Biochemist: Which surface of the target, a DUF2493 domain-containing protein from Bacillota, does this minibinder cover?

The target sequence is MRIAIVGSRDVKGFTLERMLPHIPPEATELVSGGAHGIDQMAEQAAQVLGLPIRIFRPDYKTNGRLAPLVRNRQIVEYADQIYAFWDNQSRGTAYTLKLCIEQDKPFRIIPLK

The starting binder is MKKYEIKIADSKEEAIKAFFDSMDSGKTGVIIKLIDGNIVSVFFFENGKIVDAWQEKIKELNQ

The two are predicted to dock like this:
């Protein structure tokens, strides 16, 4: 099962130790956007869990200022489930959640404090 | 005690609108999305902030 980990660039003191229990044991691959914050913590989680990780980076050369949005759509389409570690402020994470609703993609939001 | 508001959404568009409207308005309450009478998405708000939310798989795989 492909598990995407998305979220805020500012982790607000959230830690890898708090992230790990949320990752389902059925996970066979993690998916990340390659940004700072939660995305980088997802890379650390993959390393700790011994899981492969697929990273979708923005392609500004191809997509210009839309690159982060295109990247977020790629993540939602590729993953089986989305886990959003969200500060209730990040607009990029909000857009990803909008896509999940549009595509009937299973998700869970874990609020950062 | 603030009144707890409940919104039932019958479409993706209605659910998306309610999600962002709830953040903007400072809602305390819940948005529930239904498909064929089944709960598929739930969003809990306190003062416009998500405190818990999920969307379930619409079709179960049983094979």
């Amino acid at each position: 099962m492909r598990i995407a980990i998305v979220g805020s660039r500012d982790v607000k003191g959230f830690t890898l130790e708090r992230m790990l229990p949320h990752i389902p044991p059925e996970a066979t691959e993690l998916v990340s956007g390659g940004a700072h914050g939660i995305d980088q913590m997802a890379e650390q989680a993959a390393q700790v869990l011994g899981l492969p990780i697929r990273i979708f980076r923005p392609d500004y050369k191809t997509n210009g200022r839309l690159a982060p949005l295109v990247r977020n759509r790629q993540i939602v389409e590729y993953a089986d489930q989305i886990y959003a570690f969200w500060d209730n402020q990040s607009r990029g994470t909000a857009y990803t959640l909008k896509l999940c609703i549009e595509q009937d993609k299973p998700f869970r939001i874990i609020p950062l404090k | 005690m603030k009144k707890y508001e409940i919104k039932i959404a019958d479409s993706k568009e209605e659910a998306i609108k309610a999600f962002f409207d709830s953040m903007d308005s400072g809602k305390t309450g819940v948005i529930i999305k239904l498909i064929d009478g089944n709960i598929v998405s739930v969003f809990f708000f306190e003062n416009g902030k998500i405190v818990d939310a999920w969307q379930e798989k619409i079709k179960e795989l049983n094979q």

Structural biologist: It covers a helix bearing Lys98, Ile101 and Glu102, the strand from Phe107 to Ile109, and nearby Trp86, Asn88 and Asp104. The binder mainly offers its first helix and fourth strand. It has 63 residues, so every higher number here belongs to the target. All structures and binding effects come from prediction, with no laboratory measurement behind them. Each candidate is built on and compared with the reference, the best design so far.

Biochemist: What happens with p.Lys12Glu and p.Lys49Met?

Structural biologist: Predicted binding is sharply reduced, and no reliable complex emerges. In the reference, Lys12 forms a salt bridge with Asp104 and a hydrogen bond to the Glu102 backbone, while Lys49 rests against Asn88. Glutamate would plausibly be repelled by that acidic patch, though either substitution could be responsible.

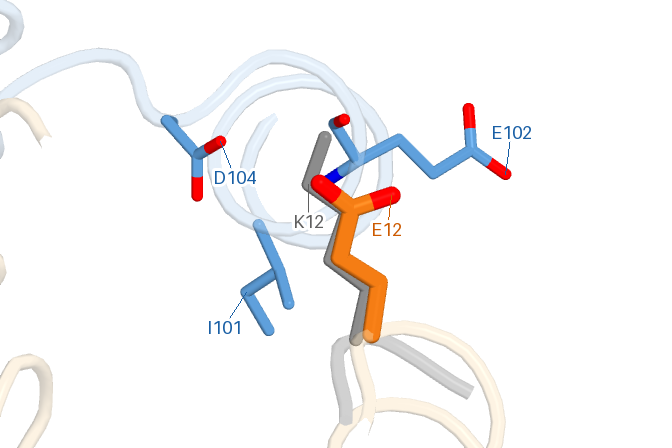
Substitution p.Lys12Glu near target Ile101, Glu102 and Asp104, with the old side chain gray, the new one orange and target residues blue. Only one of the repeated predictions is pictured each time, with dashes for its possible hydrogen bonds; the text follows the consensus of the predictions, so the two can differ.

Biochemist: And p.Ile39Met, in the third strand?

Structural biologist: Predicted binding is essentially unchanged, so the reference stays. Unlike isoleucine, the longer methionine reaches Asp104. Lys12 and Ile50 also gain packing, but the Lys33 salt bridge to Asp104 disappears, as do contacts from Lys57 and Ile58. Gains and losses may simply cancel.

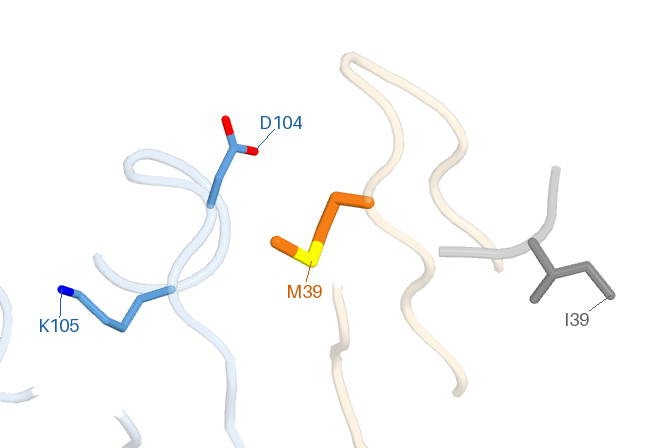
Substitution p.Ile39Met by target Asp104 and Lys105, with the old binder laid onto the new pose.

Biochemist: How about p.Ile35Ser with p.Gln55Ile?

Structural biologist: The pair is expected to hurt, and the binder's placement becomes uncertain. Ile35, in a loop, has no steady target contact. Gln55, in the fourth strand, hydrogen-bonds to the backbones of Cys100 and Lys105, which an isoleucine side chain cannot do. That makes it the likelier cause.

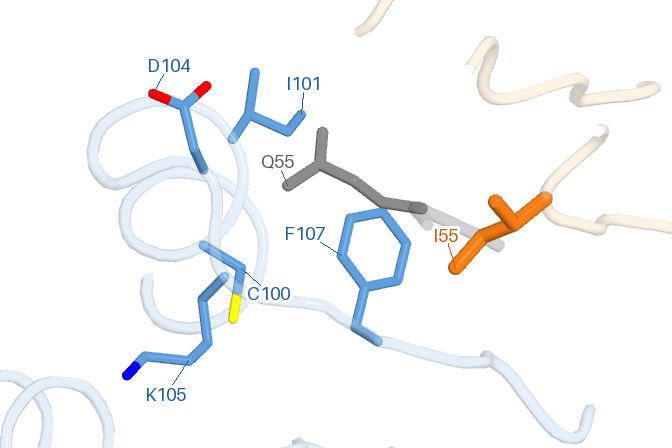
Substitution p.Gln55Ile overlaid on the earlier pose, near target Cys100, Lys105 and Phe107.

Biochemist: What does p.Lys49Pro do?

Structural biologist: The calculation disfavors it and finds no dependable pose. Lys49 packs against Asn88, and its neighbour Ile50 makes a backbone hydrogen bond to the same residue. Proline lacks an amide hydrogen and restricts the backbone, so it may distort this end of the strand.

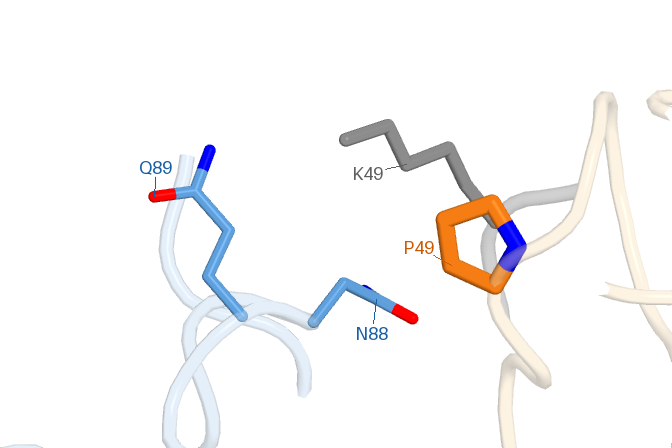
Substitution p.Lys49Pro overlaid on the earlier pose, beside target Asn88 and Gln89.

Biochemist: Take p.Ile50Glu together with p.Asp52Gln.

Structural biologist: They are predicted to diminish binding greatly, leaving no convincing complex. Ile50 lies against Ile109, and Asp52 pairs with Arg108. This candidate puts a charge on a hydrophobic contact and removes one from a salt bridge; either could be costly.

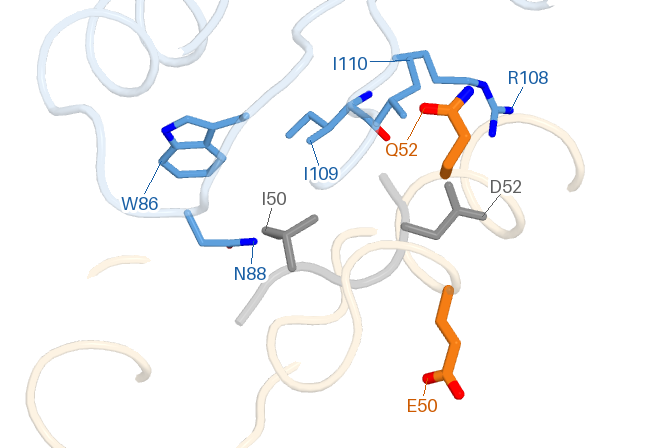
Substitutions p.Ile50Glu and p.Asp52Gln overlaid on the earlier pose, near target Trp86, Arg108 and Ile109.

Biochemist: What about p.Ala53Met plus p.Gln55Met?

Structural biologist: The modelled interaction gets weaker, with no settled pose. Ala53 and Gln55 pair backbone to backbone with Ile109 and Phe107, joining the two proteins' strands. Methionine might crowd that seam at 53, and it cannot replace glutamine's amide at 55.

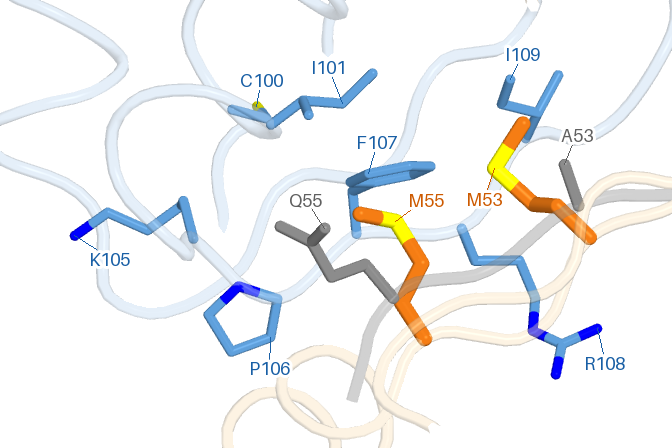
Substitutions p.Ala53Met and p.Gln55Met overlaid on the earlier pose, near target Cys100, Phe107 and Ile109.

Biochemist: And p.Val51Met with p.Gln55Glu?

Structural biologist: Predicted binding is reduced, and the docking is unreliable. Val51 only grazes Pro111. Glutamate keeps the shape of Gln55 but cannot donate hydrogen bonds to backbone carbonyls, a possible explanation, although the effects of the substitutions aren't separated.

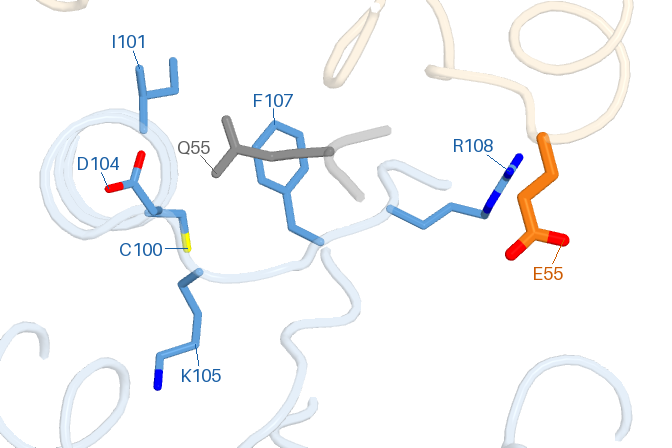
Substitution p.Gln55Glu overlaid on the earlier pose, near target Cys100, Asp104 and Lys105.

Biochemist: How do p.Lys12Tyr and p.Ile58Tyr fare?

Structural biologist: They are disfavored, and the model cannot place the binder with confidence. Lys12 and the loop residue Ile58 both contact Asp104. Tyrosines add bulk there and remove the lysine's positive charge, which probably suits this acidic edge poorly.

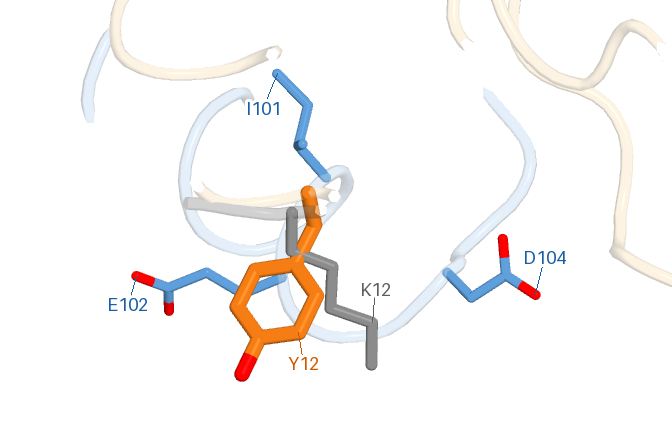
Substitution p.Lys12Tyr near target Ile101, Glu102 and Asp104.

Biochemist: What comes of p.Ile39Met combined with p.Ala53Gly?

Structural biologist: Predicted binding is improved, and this candidate becomes the reference. Met39 now touches Asp104 and Pro106. Gly53 gives up alanine's packing on Ile109 but keeps the backbone hydrogen bond, while Phe43 gains contact with Ile109 and Asp24 bridges to Arg91. Since Met39 alone makes no difference, glycine appears decisive, at least in its company, perhaps by letting the surfaces settle closer.

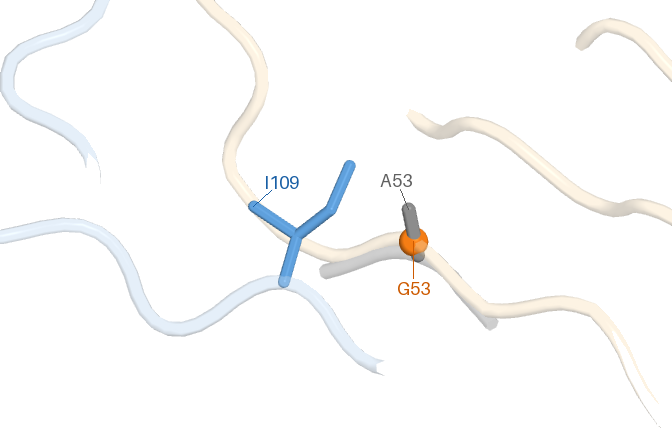
Substitution p.Ala53Gly beside target Ile109.

Biochemist: Does p.Ile50Val matter?

Structural biologist: It is expected to hurt. Valine retains the contacts with Trp86, Ile109 and Asn88, yet farther along, Gln55 loses its bonds to Cys100 and Lys105, and Met39 leaves Pro106. The smaller side chain may shift how the whole strand sits.

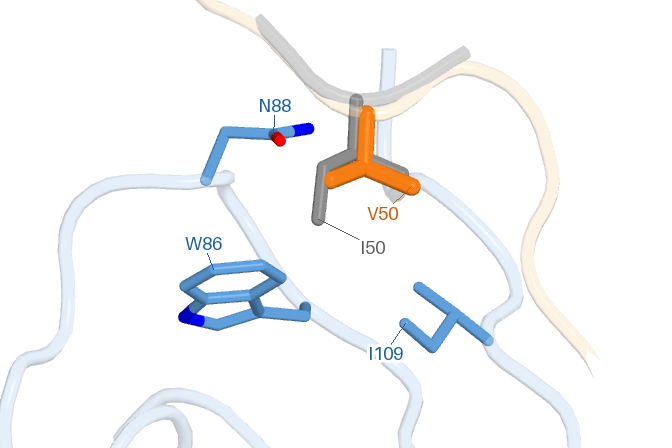
Substitution p.Ile50Val among target Trp86, Asn88 and Ile109.

Biochemist: What of p.Met23Arg with p.Asp36Ser?

Structural biologist: The modelled interaction gets stronger, so both enter the reference. Arg23, on the helix, keeps methionine's contact with Trp86 and extends to Asn88. Gly48 gains a backbone hydrogen bond to Asn88 and Ile50 reaches Pro111, although the Asp24 salt bridge goes. Arginine's long stem and polar tip plausibly suit this aromatic and polar corner. Position 36 has no steady contact either way, but an indirect contribution remains possible.

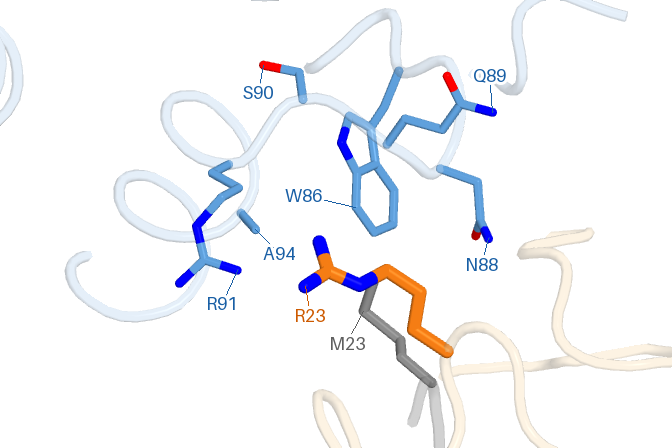
Substitution p.Met23Arg near target Trp86, Asn88 and Arg91.

Biochemist: And p.Gln55Ile by itself?

Structural biologist: It is strongly disfavored, with no trustworthy pose. Here the loss belongs to position 55 alone. Isoleucine, methionine and glutamate all lack glutamine's amide, so its bonds to the Cys100 and Lys105 backbones probably anchor this end of the strand.

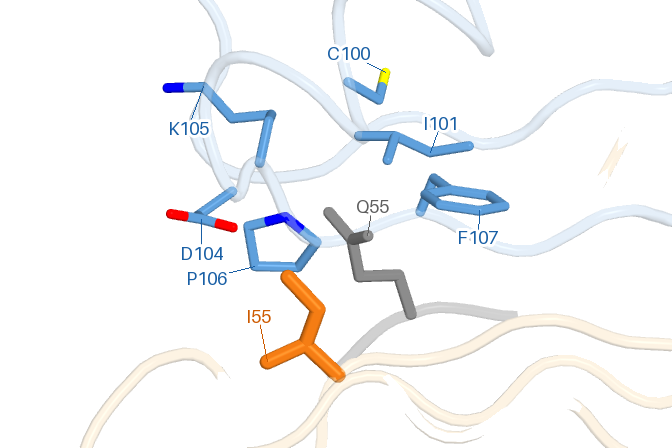
Substitution p.Gln55Ile near target Cys100, Lys105 and Phe107.

Biochemist: How does the helix respond to p.Phe19Thr and p.Arg23Ala?

Structural biologist: Predicted binding is greatly reduced. Phe19 and Arg23 both cover Trp86, and neither shorter replacement holds any target contact. The bond from Gly48 to Asn88 also goes. Uncovering the tryptophan is a likely cause, though I can't divide the cost between them.

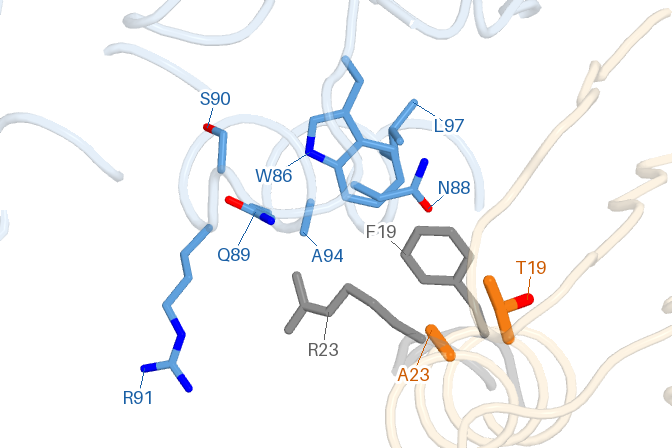
Substitutions p.Phe19Thr and p.Arg23Ala near target Trp86, Asn88 and Ala94.

Biochemist: What about p.Ile16Tyr with p.Asp24Tyr?

Structural biologist: The modelled interaction gets much weaker, and no clear binding mode survives. Ile16 nestles against Lys98, Ile101 and Glu102 on the target helix, where tyrosine may be too large. Asp24 merely brushes Asn88, but its replacement could matter too.

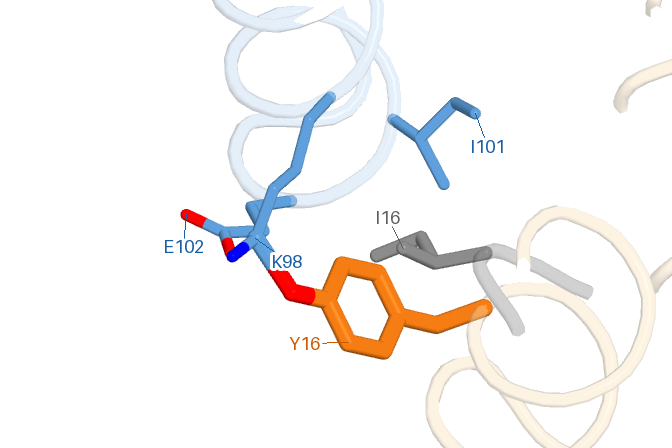
Substitution p.Ile16Tyr facing target Lys98, Ile101 and Glu102.

Biochemist: Suppose the only substitution is p.Val51Met.

Structural biologist: That is expected to hurt badly, and the pose becomes unreliable. Valine's faint contact with Pro111 doesn't explain so much, though its branched side chain may stabilize the strand. Glu55 therefore need not be the cause of the earlier pair's result.

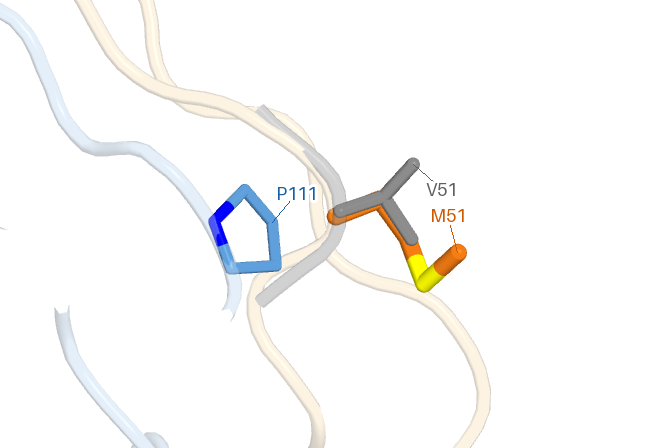
Substitution p.Val51Met near target Pro111.

Biochemist: And p.Phe45Leu, in the third strand?

Structural biologist: It is predicted to diminish binding substantially. Phe45 only skims Asn88, and leucine makes no steady contact. However, Phe19 and Arg23 both come off Trp86, and Arg23 leaves Asn88, suggesting that the ring supports the helix from within the binder.

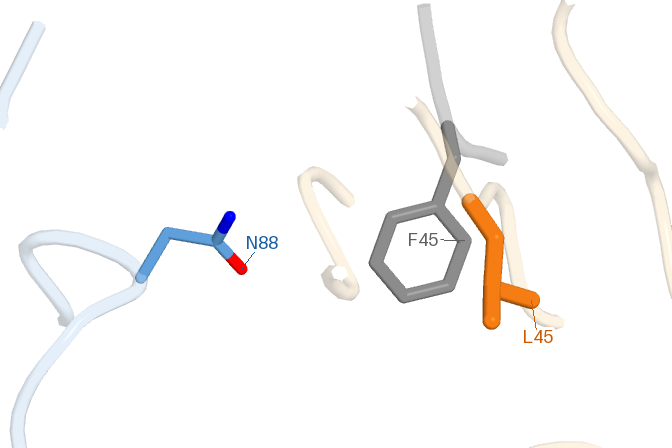
Substitution p.Phe45Leu near target Asn88.

Biochemist: What follows from p.Arg23Met with p.Asp24Glu?

Structural biologist: The calculation disfavors the pair. Met23 still touches Trp86 but not Asn88, and Glu24 has no stable target partner. Gly48 loses its bond to Asn88, and Ile50 lets go of Pro111, so this corner seems to loosen.

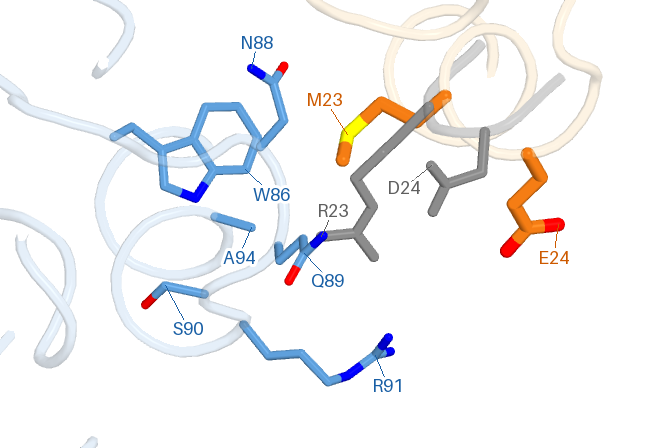
Substitutions p.Arg23Met and p.Asp24Glu near target Trp86, Asn88 and Arg91.

Biochemist: And p.Asp24Glu alone?

Structural biologist: Predicted binding is reduced here too. Glu24 loses aspartate's light touch on Asn88, and Arg23 trades its packing there for a hydrogen bond to the backbone. The same Gly48 and Ile50 contacts vanish, so the previous result cannot be pinned on losing arginine. Aspartate's shorter reach may help organize this corner.

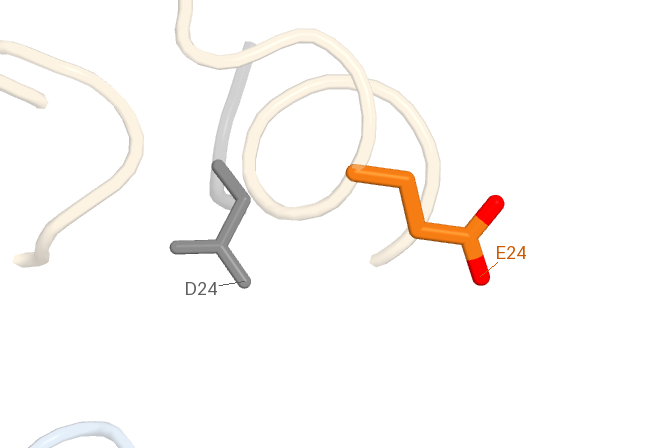
Substitution p.Asp24Glu, with the old binder laid onto the new pose and no target residue close enough to draw.

Biochemist: What does p.Ser22Phe do?

Structural biologist: It is predicted to boost binding and joins the reference. Neither serine nor phenylalanine makes steady contact with the target. Phe19 gains Ile109 and Arg23 bonds to the Asn88 backbone, while Phe20 leaves Lys98, Arg23 leaves Trp86 and Ile50 leaves Pro111. The ring may adjust how the helix packs within the binder, but the contacts alone don't explain the gain.

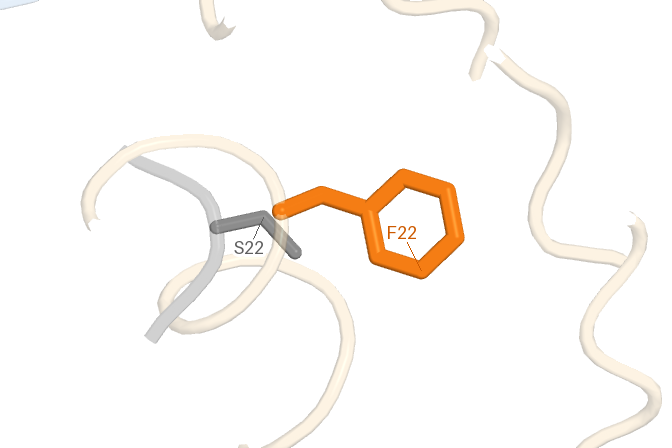
Substitution p.Ser22Phe, with no target residue close enough to draw.

Biochemist: Which design comes out best overall?

Structural biologist: That last candidate, carrying p.Ser22Phe, p.Met23Arg, p.Asp36Ser, p.Ile39Met and p.Ala53Gly. Its predicted binding is greatly improved over the start, and its interface is modelled with confidence.

Its sequence is MKKYEIKIADSKEEAIKAFFDFRDSGKTGVIIKLISGNMVSVFFFENGKIVDGWQEKIKELNQ

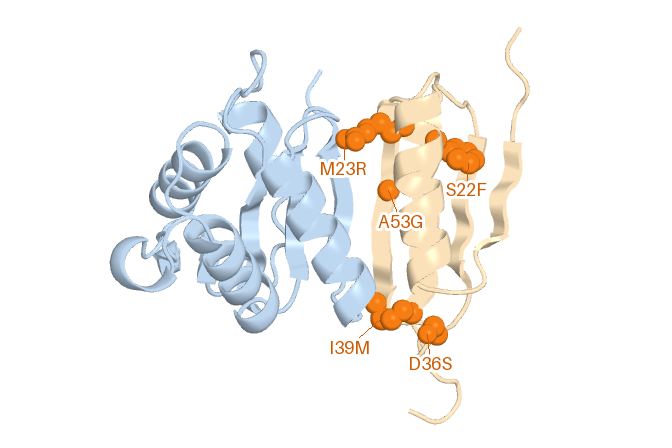
The final complex, with the target pale blue, the binder pale orange and side chains that differ from the start as orange spheres.

Biochemist: So what does this target want from a binder?

Structural biologist: The predictions favor a strand paired with the target's Phe107 and Ile109, with tiny glycine at 53 alongside Met39, glutamine at 55 to bond to the target backbone, and full-sized isoleucine at 50 against Trp86 and Ile109. The helix adds hydrophobic cover through Ile16 on Ile101 and Phe19 on Trp86, joined by Phe43 from the sheet.

Around that centre, the favored design places Lys12 by Asp104, Asp52 by Arg108 and Arg23 by Asn88, although these, like Ile16 and Phe19, are only varied in pairs. Residues with little or no target contact count too: the predictions prefer Phe22, Asp24, Phe45 and Val51. They argue against proline at 49 or losing the amide at 55 and, less certainly, against negative charge at 12 or 50, bulk at 16 or 53, and short side chains facing Trp86.